Recognition of the YeeA methylase subunit by a minibinder

Target sequence: MNAVEIESAISDLALQSFDAAEFPFTFLAAFGNKDTTLKRLRAGNNNASDVPGGVLLRSNIHIAACEPGTVGETLNVLRASPATTKAKAKFILATDGQTLGSVRKPLKHRNG

Starting binder sequence: MEISIEKLVEEFLSKMSKEELEALKDGKGGDYFESVTRFIEKNMKKLDIEDPNDKKAFYGLIFYVLRIQIKSKLEEMEKEEQ

In silico complex, binder last:
Amino acid sequence: MNAVEIESAISDLALQSFDAAEFPFTFLAAFGNKDTTLKRLRAGNNNASDVPGGVLLRSNIHIAACEPGTVGETLNVLRASPATTKAKAKFILATDGQTLGSVRKPLKHRNG
Amino acid sequence: MEISIEKLVEEFLSKMSKEELEALKDGKGGDYFESVTRFIEKNMKKLDIEDPNDKKAFYGLIFYVLRIQIKSKLEEMEKEEQ
């Protein structure tokens, strides 16, 4: 999936009413995750998230769609999540559809 | 060290006029898309993002953050102008 296709899919997603239950899967689909991967995450089979409403794609991203006004709290929960570390997620995203917090996690820990 | 994606995008947008933000929102002219993709690619190189799946996620994140921040910034600018 190329950048033009990703941009188009993200634009469509951002124009729609925010659906907290569906957002993580629609977002993952927007940058080319396959339907079979998304189906397994929805069924809980490959979703190792320890955060309510969280969807965790191993080695990639831990996402939580959250209630209005709770983005900062949710980002901190994702940042501190043992599952984020264990699954080696490189990115985290918390959003309520109006605001967001997002962090790229370091893969290598160093002193400073 | 953790890198704030929203701060990267905020800095990118901070240099833009209302007209430029509106053009980005509307998707007018390929030059604006190319400016965003160059920003993304520069930061992928700076942050050593090499895995293809990580690149795609970074693209998705930046585009989503852009949409949220462009909307917020334009609303802020229009309130100040009224």

The target comes from the Pseudomonas type II restriction enzyme, methylase subunit YeeA, and may represent a single domain. The binder has 82 residues. Every structure and outcome described here is a computational prediction, not a measurement.

The binder's fourth helix lies across a largely nonpolar site formed by target helix residues Ile6, Ile10, Phe23, Phe27 and Phe31 and strand residues Ile61, Phe91, Leu93 and Leu100. Alongside it, the binder's N-terminal segment makes backbone hydrogen bonds with target Ser102 and Arg104. Each step mutates the baseline, the best binder so far, and is compared with it.

The first step, I49R/R67L, is expected to hurt. Binder loop residue Ile49 rests against target Phe91, whereas arginine finds no lasting partner. On the fourth helix, Leu67 makes nonpolar contacts with target Ile10, Ser11 and Ala14 but gives up arginine's salt bridge to Glu7 and hydrogen bond to Ser11. The backbone hydrogen bond from binder Leu47 to target Arg104 also disappears. Either mutation could be responsible.

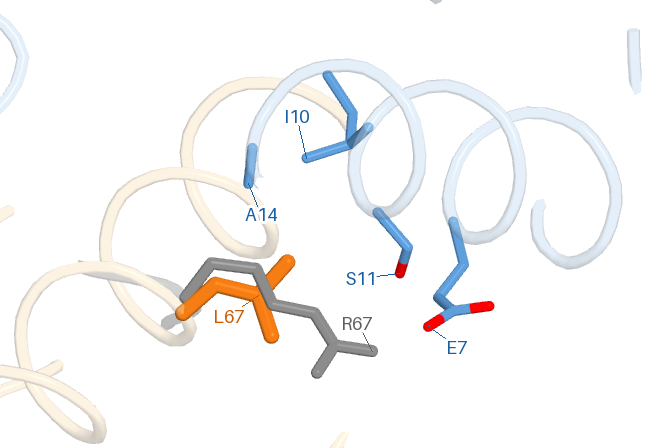
R67L beside target Glu7, Ile10, Ser11 and Ala14, with the old side chain gray, the new one orange and target residues blue. Dashes in these pictures mark polar contacts in a single prediction; the text counts only contacts that most of the models share.

With F33S/G60Y, the modelled interface deteriorates sharply. Phe33, on the binder's third helix, covers target Ala3, Val4 and Glu7, while serine only grazes Glu7. Tyrosine replaces a glycine facing the target from the fourth helix and reaches target Ile6, Ile10, Ala30 and Phe31. Despite these additions, binder Asn53 loses its backbone hydrogen bond to target Asn60, and the Glu7 salt bridge breaks. Lost aromatic cover and crowding at position 60 are both plausible causes.

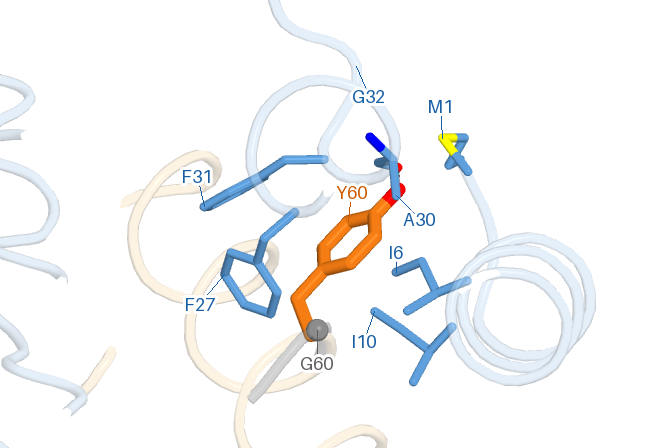
G60Y among target Ile6, Ile10, Phe27, Ala30 and Phe31.

I49V/L61F gives a poorer predicted binder. The shorter Val49 touches target Arg104 instead of Phe91. Binder Leu61, midway along the fourth helix, sits among target Phe27, Ile61, Phe91 and Leu93. Phenylalanine keeps these partners and adds Ile92 and Ser102, but binder Asn53 lets go of target Asn60, suggesting that the ring displaces the helix.

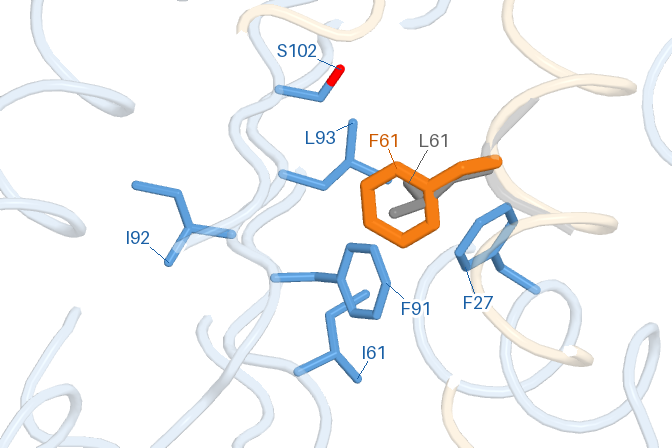
L61F among target Phe27, Ile61, Phe91, Ile92, Leu93 and Ser102.

For V65A/R67K, predicted affinity is higher. Both positions lie on the fourth helix and keep their roles: Ala65 still touches target Leu100, and Lys67 retains the bonds to Glu7 and Ser11. Binder Tyr64 leaves target Ile10 and gains a hydrogen bond to Thr95, while binder Gln69 reaches target Leu100. The smaller side chains may let the helix settle better, though their contributions cannot be separated. This design becomes the baseline.

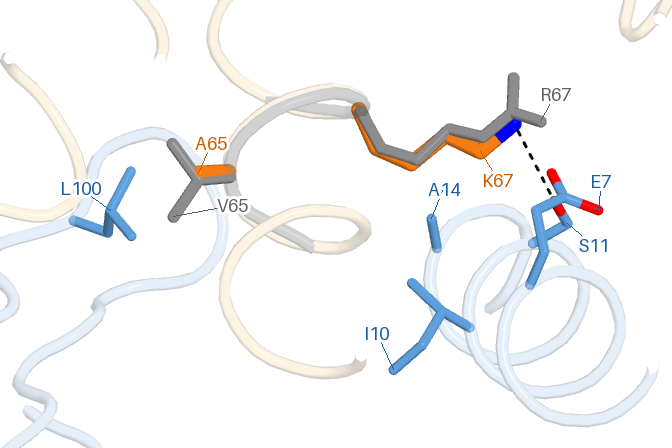
R67K and V65A with target Glu7, Ile10, Ser11, Ala14 and Leu100.

Y64F/K67I leaves predicted affinity about the same. Without a hydroxyl, binder Phe64 cannot hydrogen-bond to target Thr95, but its ring stays against Phe23 and Phe27, exchanging Leu100 for Ile10. Binder Ile67 trades lysine's polar bonds for contact with target Ile10. Nonpolar packing may offset the lost bonds, and the baseline stands.

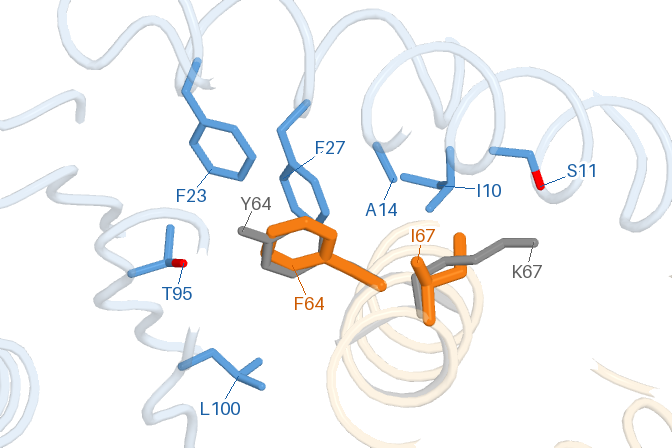
Y64F and K67I with target Ile10, Ser11, Ala14, Phe23, Phe27, Thr95 and Leu100.

N53Q/K67E is expected neither to help nor to hurt. Gln53, early in the binder's fourth helix, preserves the backbone bond to target Asn60 and adds a hydrogen bond to target Asn33. Binder Glu67 puts a negative charge close to target Glu7, which should repel it. Either the salt bridge is worth little or gains elsewhere mask its loss. Neither mutation is kept.

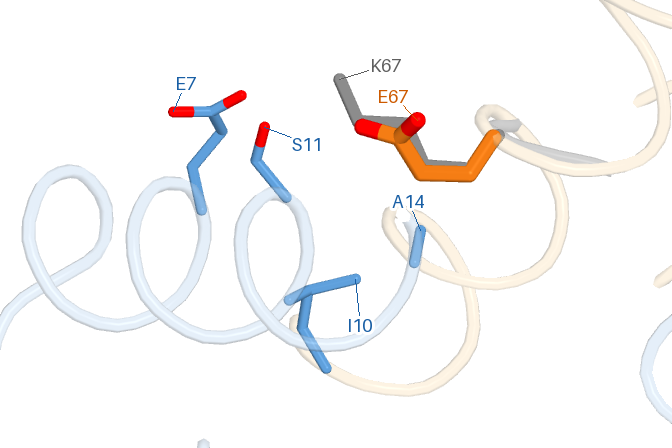
K67E near target Glu7, Ile10, Ser11 and Ala14.

I3W/L61Y produces a much poorer predicted binder. Trp3, in the binder's N-terminal loop, keeps the backbone bond to target Arg104 and also leans on that residue. Binder Tyr61 loses target Leu93, touches Phe31 and hydrogen-bonds to Asn60, which again parts from binder Asn53. A large ring with a polar tip probably fits poorly where leucine sits, although the tryptophan may share the blame.

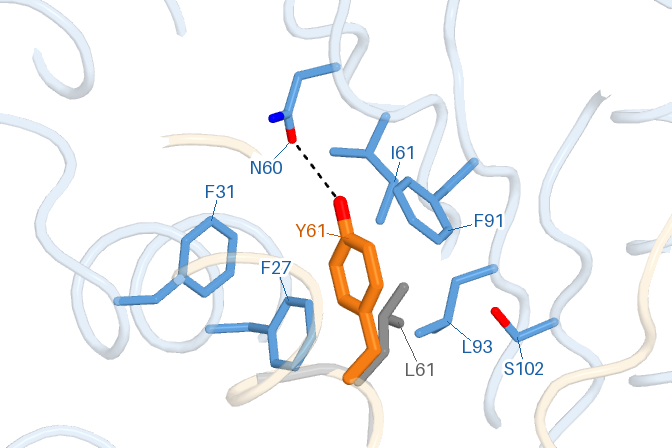
L61Y among target Phe27, Phe31, Asn60, Ile61, Phe91 and Leu93.

With M1S/E6P, the modelled interface improves. Binder residue 1 only brushes the target near Pro106, before and after. Binder Glu6, at the start of the first helix, touches target Leu100 and Gly101 and hydrogen-bonds to the Ser102 backbone. Proline gives up that bond and lies against Leu100 and Ser102. The contacts do not explain the gain, but proline often suits a helix's first turn and may steady the neighbouring backbone pairing. Both mutations enter the baseline.

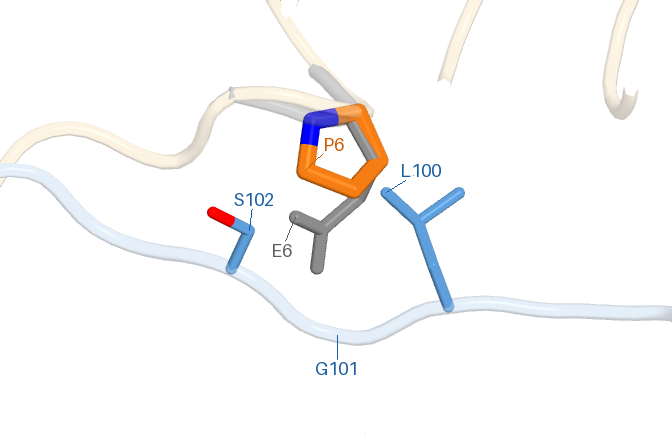
E6P against target Leu100, Gly101 and Ser102.

Predicted affinity is far lower for L47F/L61F. Phe47, on the binder's third helix, maintains the backbone bond to target Arg104. Binder Phe61 keeps leucine's partners and adds target Ser102, but the bond from binder Asn53 to target Asn60 is lost, as is the contact of binder Tyr64 with target Leu100. The recurring loss at Asn60 points to excess bulk at position 61, though that change is never tested alone.

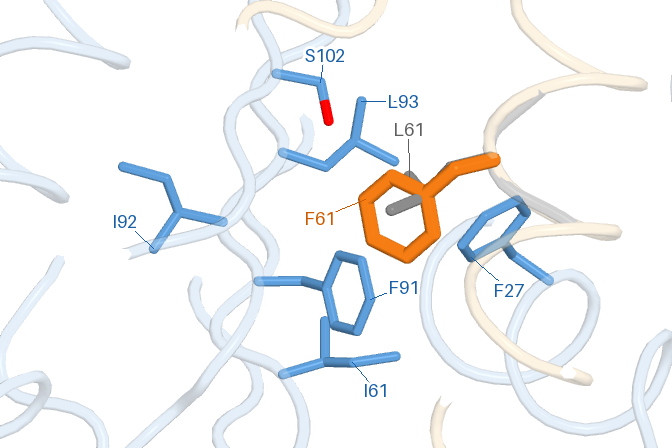
L61F with target Phe27, Ile61, Phe91, Leu93 and Ser102.

A23L/G29M leaves the modelled interface about as good as before. Position 23, on the binder's second helix, stays clear of the target with either residue. Methionine extends from a binder loop to target Glu7, which glycine does not reach, but this peripheral contact appears to add little. The baseline is retained.

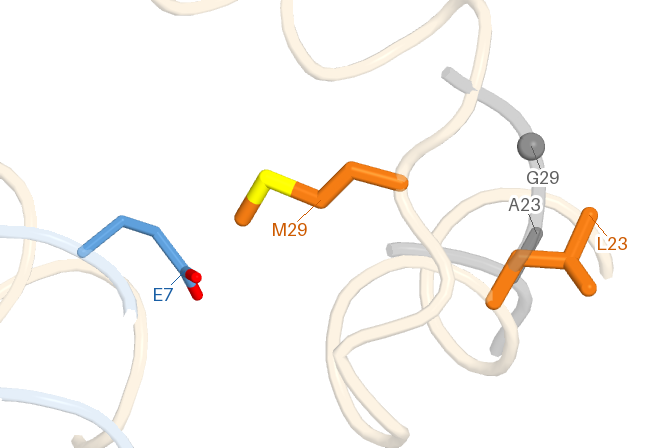
G29M and A23L with target Glu7, the old binder overlaid on the new pose.

Y64F/K67I, now applied to the baseline containing Pro6, again has little effect on predicted affinity. Binder Phe64 keeps target Leu100 this time and adds Ile10, while binder Ile67 touches target Ile10 and Ala14. The polar bonds to target Thr95, Glu7 and Ser11 again seem replaceable, and the pair is set aside.

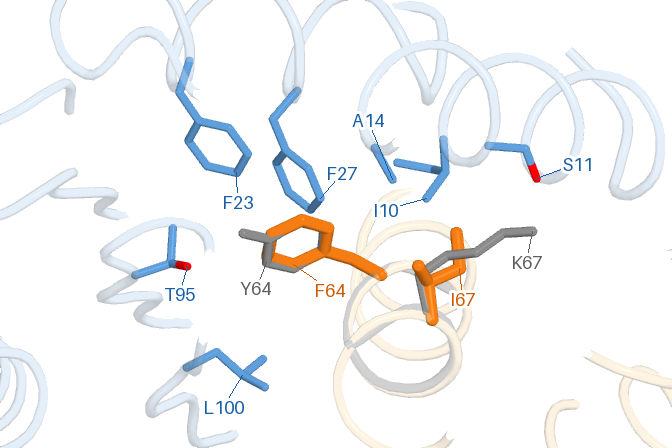
Y64F and K67I beside target Ile10, Ala14, Phe23, Phe27, Thr95 and Leu100.

M16Q/G60A gives a comparable predicted binder. Binder loop position 16 has no persistent target contact in either form. Binder Ala60 meets target Ile10, Phe27 and Phe31, where glycine only skims the surface. There seems to be room for a methyl group here, but the baseline does not change.

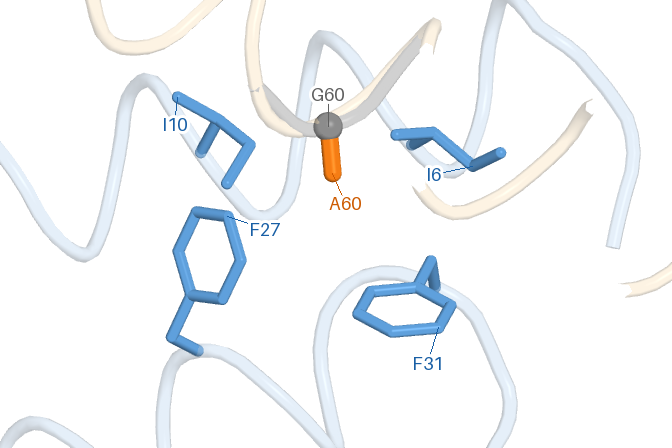
G60A facing target Ile6, Ile10, Phe27 and Phe31.

For T37L/I49L, predicted affinity holds level. Position 37, on the binder's third helix, hardly reaches target Ala3 as either residue, and binder Phe33 loses its contact with Ala3. Binder Leu49 rests on target Phe91 just as isoleucine does, consistent with a swap that preserves size and hydrophobicity. The mutations are not adopted.

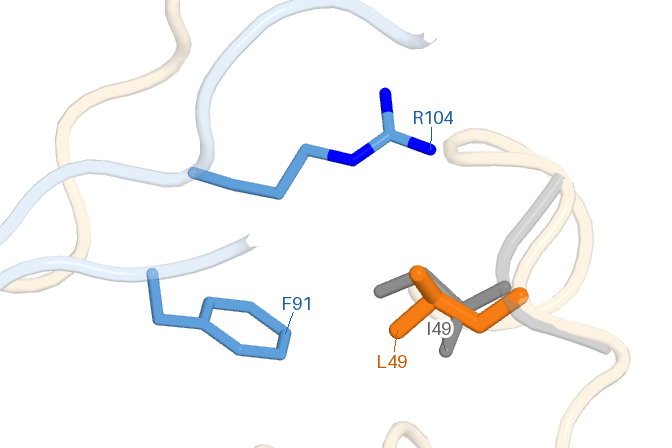
I49L near target Phe91 and Arg104.

G29M/Y59F is expected to make little difference. Binder Met29 once more touches target Glu7. On the fourth helix, Phe59 covers target Ala3 and Ile6 as tyrosine does, so the ring probably supplies the contact without help from the hydroxyl. The baseline stays.

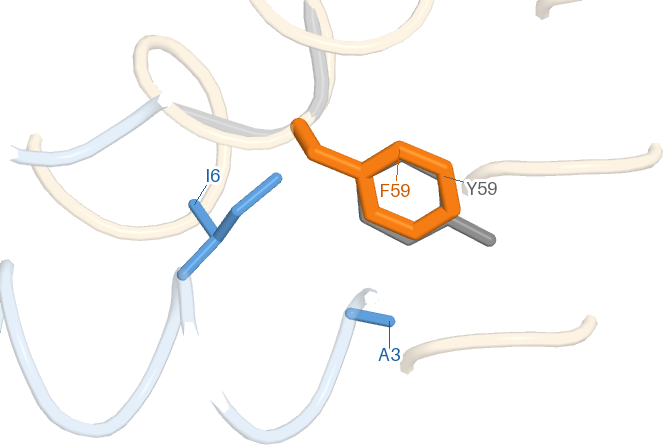
Y59F against target Ala3 and Ile6.

With I3V/K67I, the modelled interface neither improves nor deteriorates. Binder Val3 preserves the bond to target Arg104, which uses only backbone atoms. Binder Ile67 again substitutes packing on target Ile10, Ser11 and Ala14 for lysine's polar bonds. Neither change is carried forward.

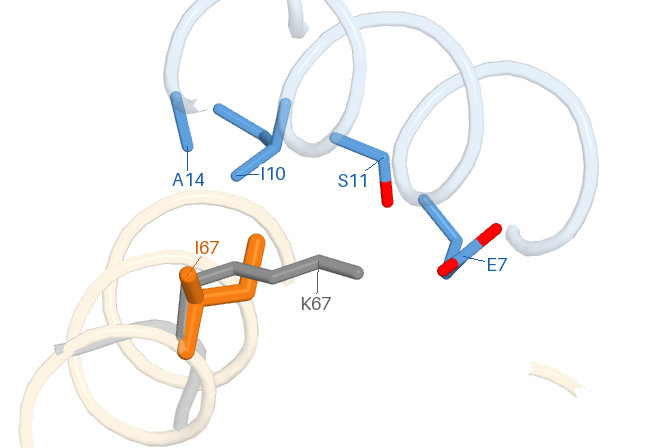
K67I beside target Glu7, Ile10, Ser11 and Ala14.

I3K/Y64F yields a predicted binder on a par with the baseline, which is kept. Even a charged residue at binder position 3 maintains the backbone pairing with target Arg104. Binder Phe64 loses the hydrogen bond to target Thr95 but keeps its other contacts and adds Leu13, again suggesting that the ring matters more than the hydroxyl.

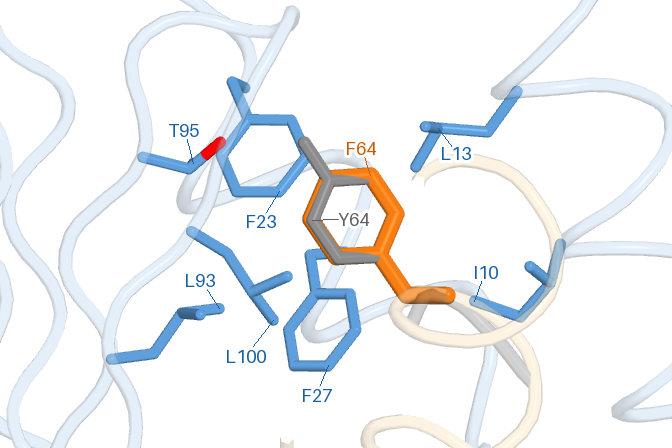
Y64F among target Leu13, Phe23, Phe27, Thr95 and Leu100.

The best design overall carries M1S/E6P/V65A/R67K. It is a far better predicted binder than the starting design, and its interface is modelled with confidence.

Final binder sequence: SEISIPKLVEEFLSKMSKEELEALKDGKGGDYFESVTRFIEKNMKKLDIEDPNDKKAFYGLIFYALKIQIKSKLEEMEKEEQ

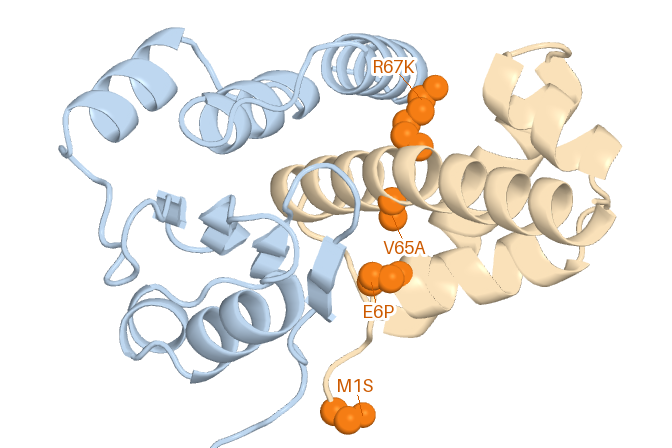
The final complex, with the target pale blue, the binder pale orange and side chains that differ from the start as orange spheres.

Against this target, the predictions favor a closely fitted nonpolar helix face. It needs leucine at binder position 61, among target Phe27, Ile61, Phe91 and Leu93, an aromatic ring at 64 against target Phe23 and Phe27, and glycine or alanine at 60. Around this core, the favored designs have phenylalanine at 33 over the target's first helix and isoleucine or leucine at 49 beside target Phe91. They also preserve the backbone bonds from binder positions 3 and 47 to target Arg104, from 5 to Ser102 and from 53 to Asn60.

The predicted gains come from Ala65 with Lys67 and from Ser1 with Pro6, although position 67 accepts varied chemistry. The changes to avoid, each seen only alongside another mutation, are aromatic rings at 60 or 61, serine at 33, and arginine or valine at 49. In these models, added contacts are of little use when they disturb the fit of the fourth helix.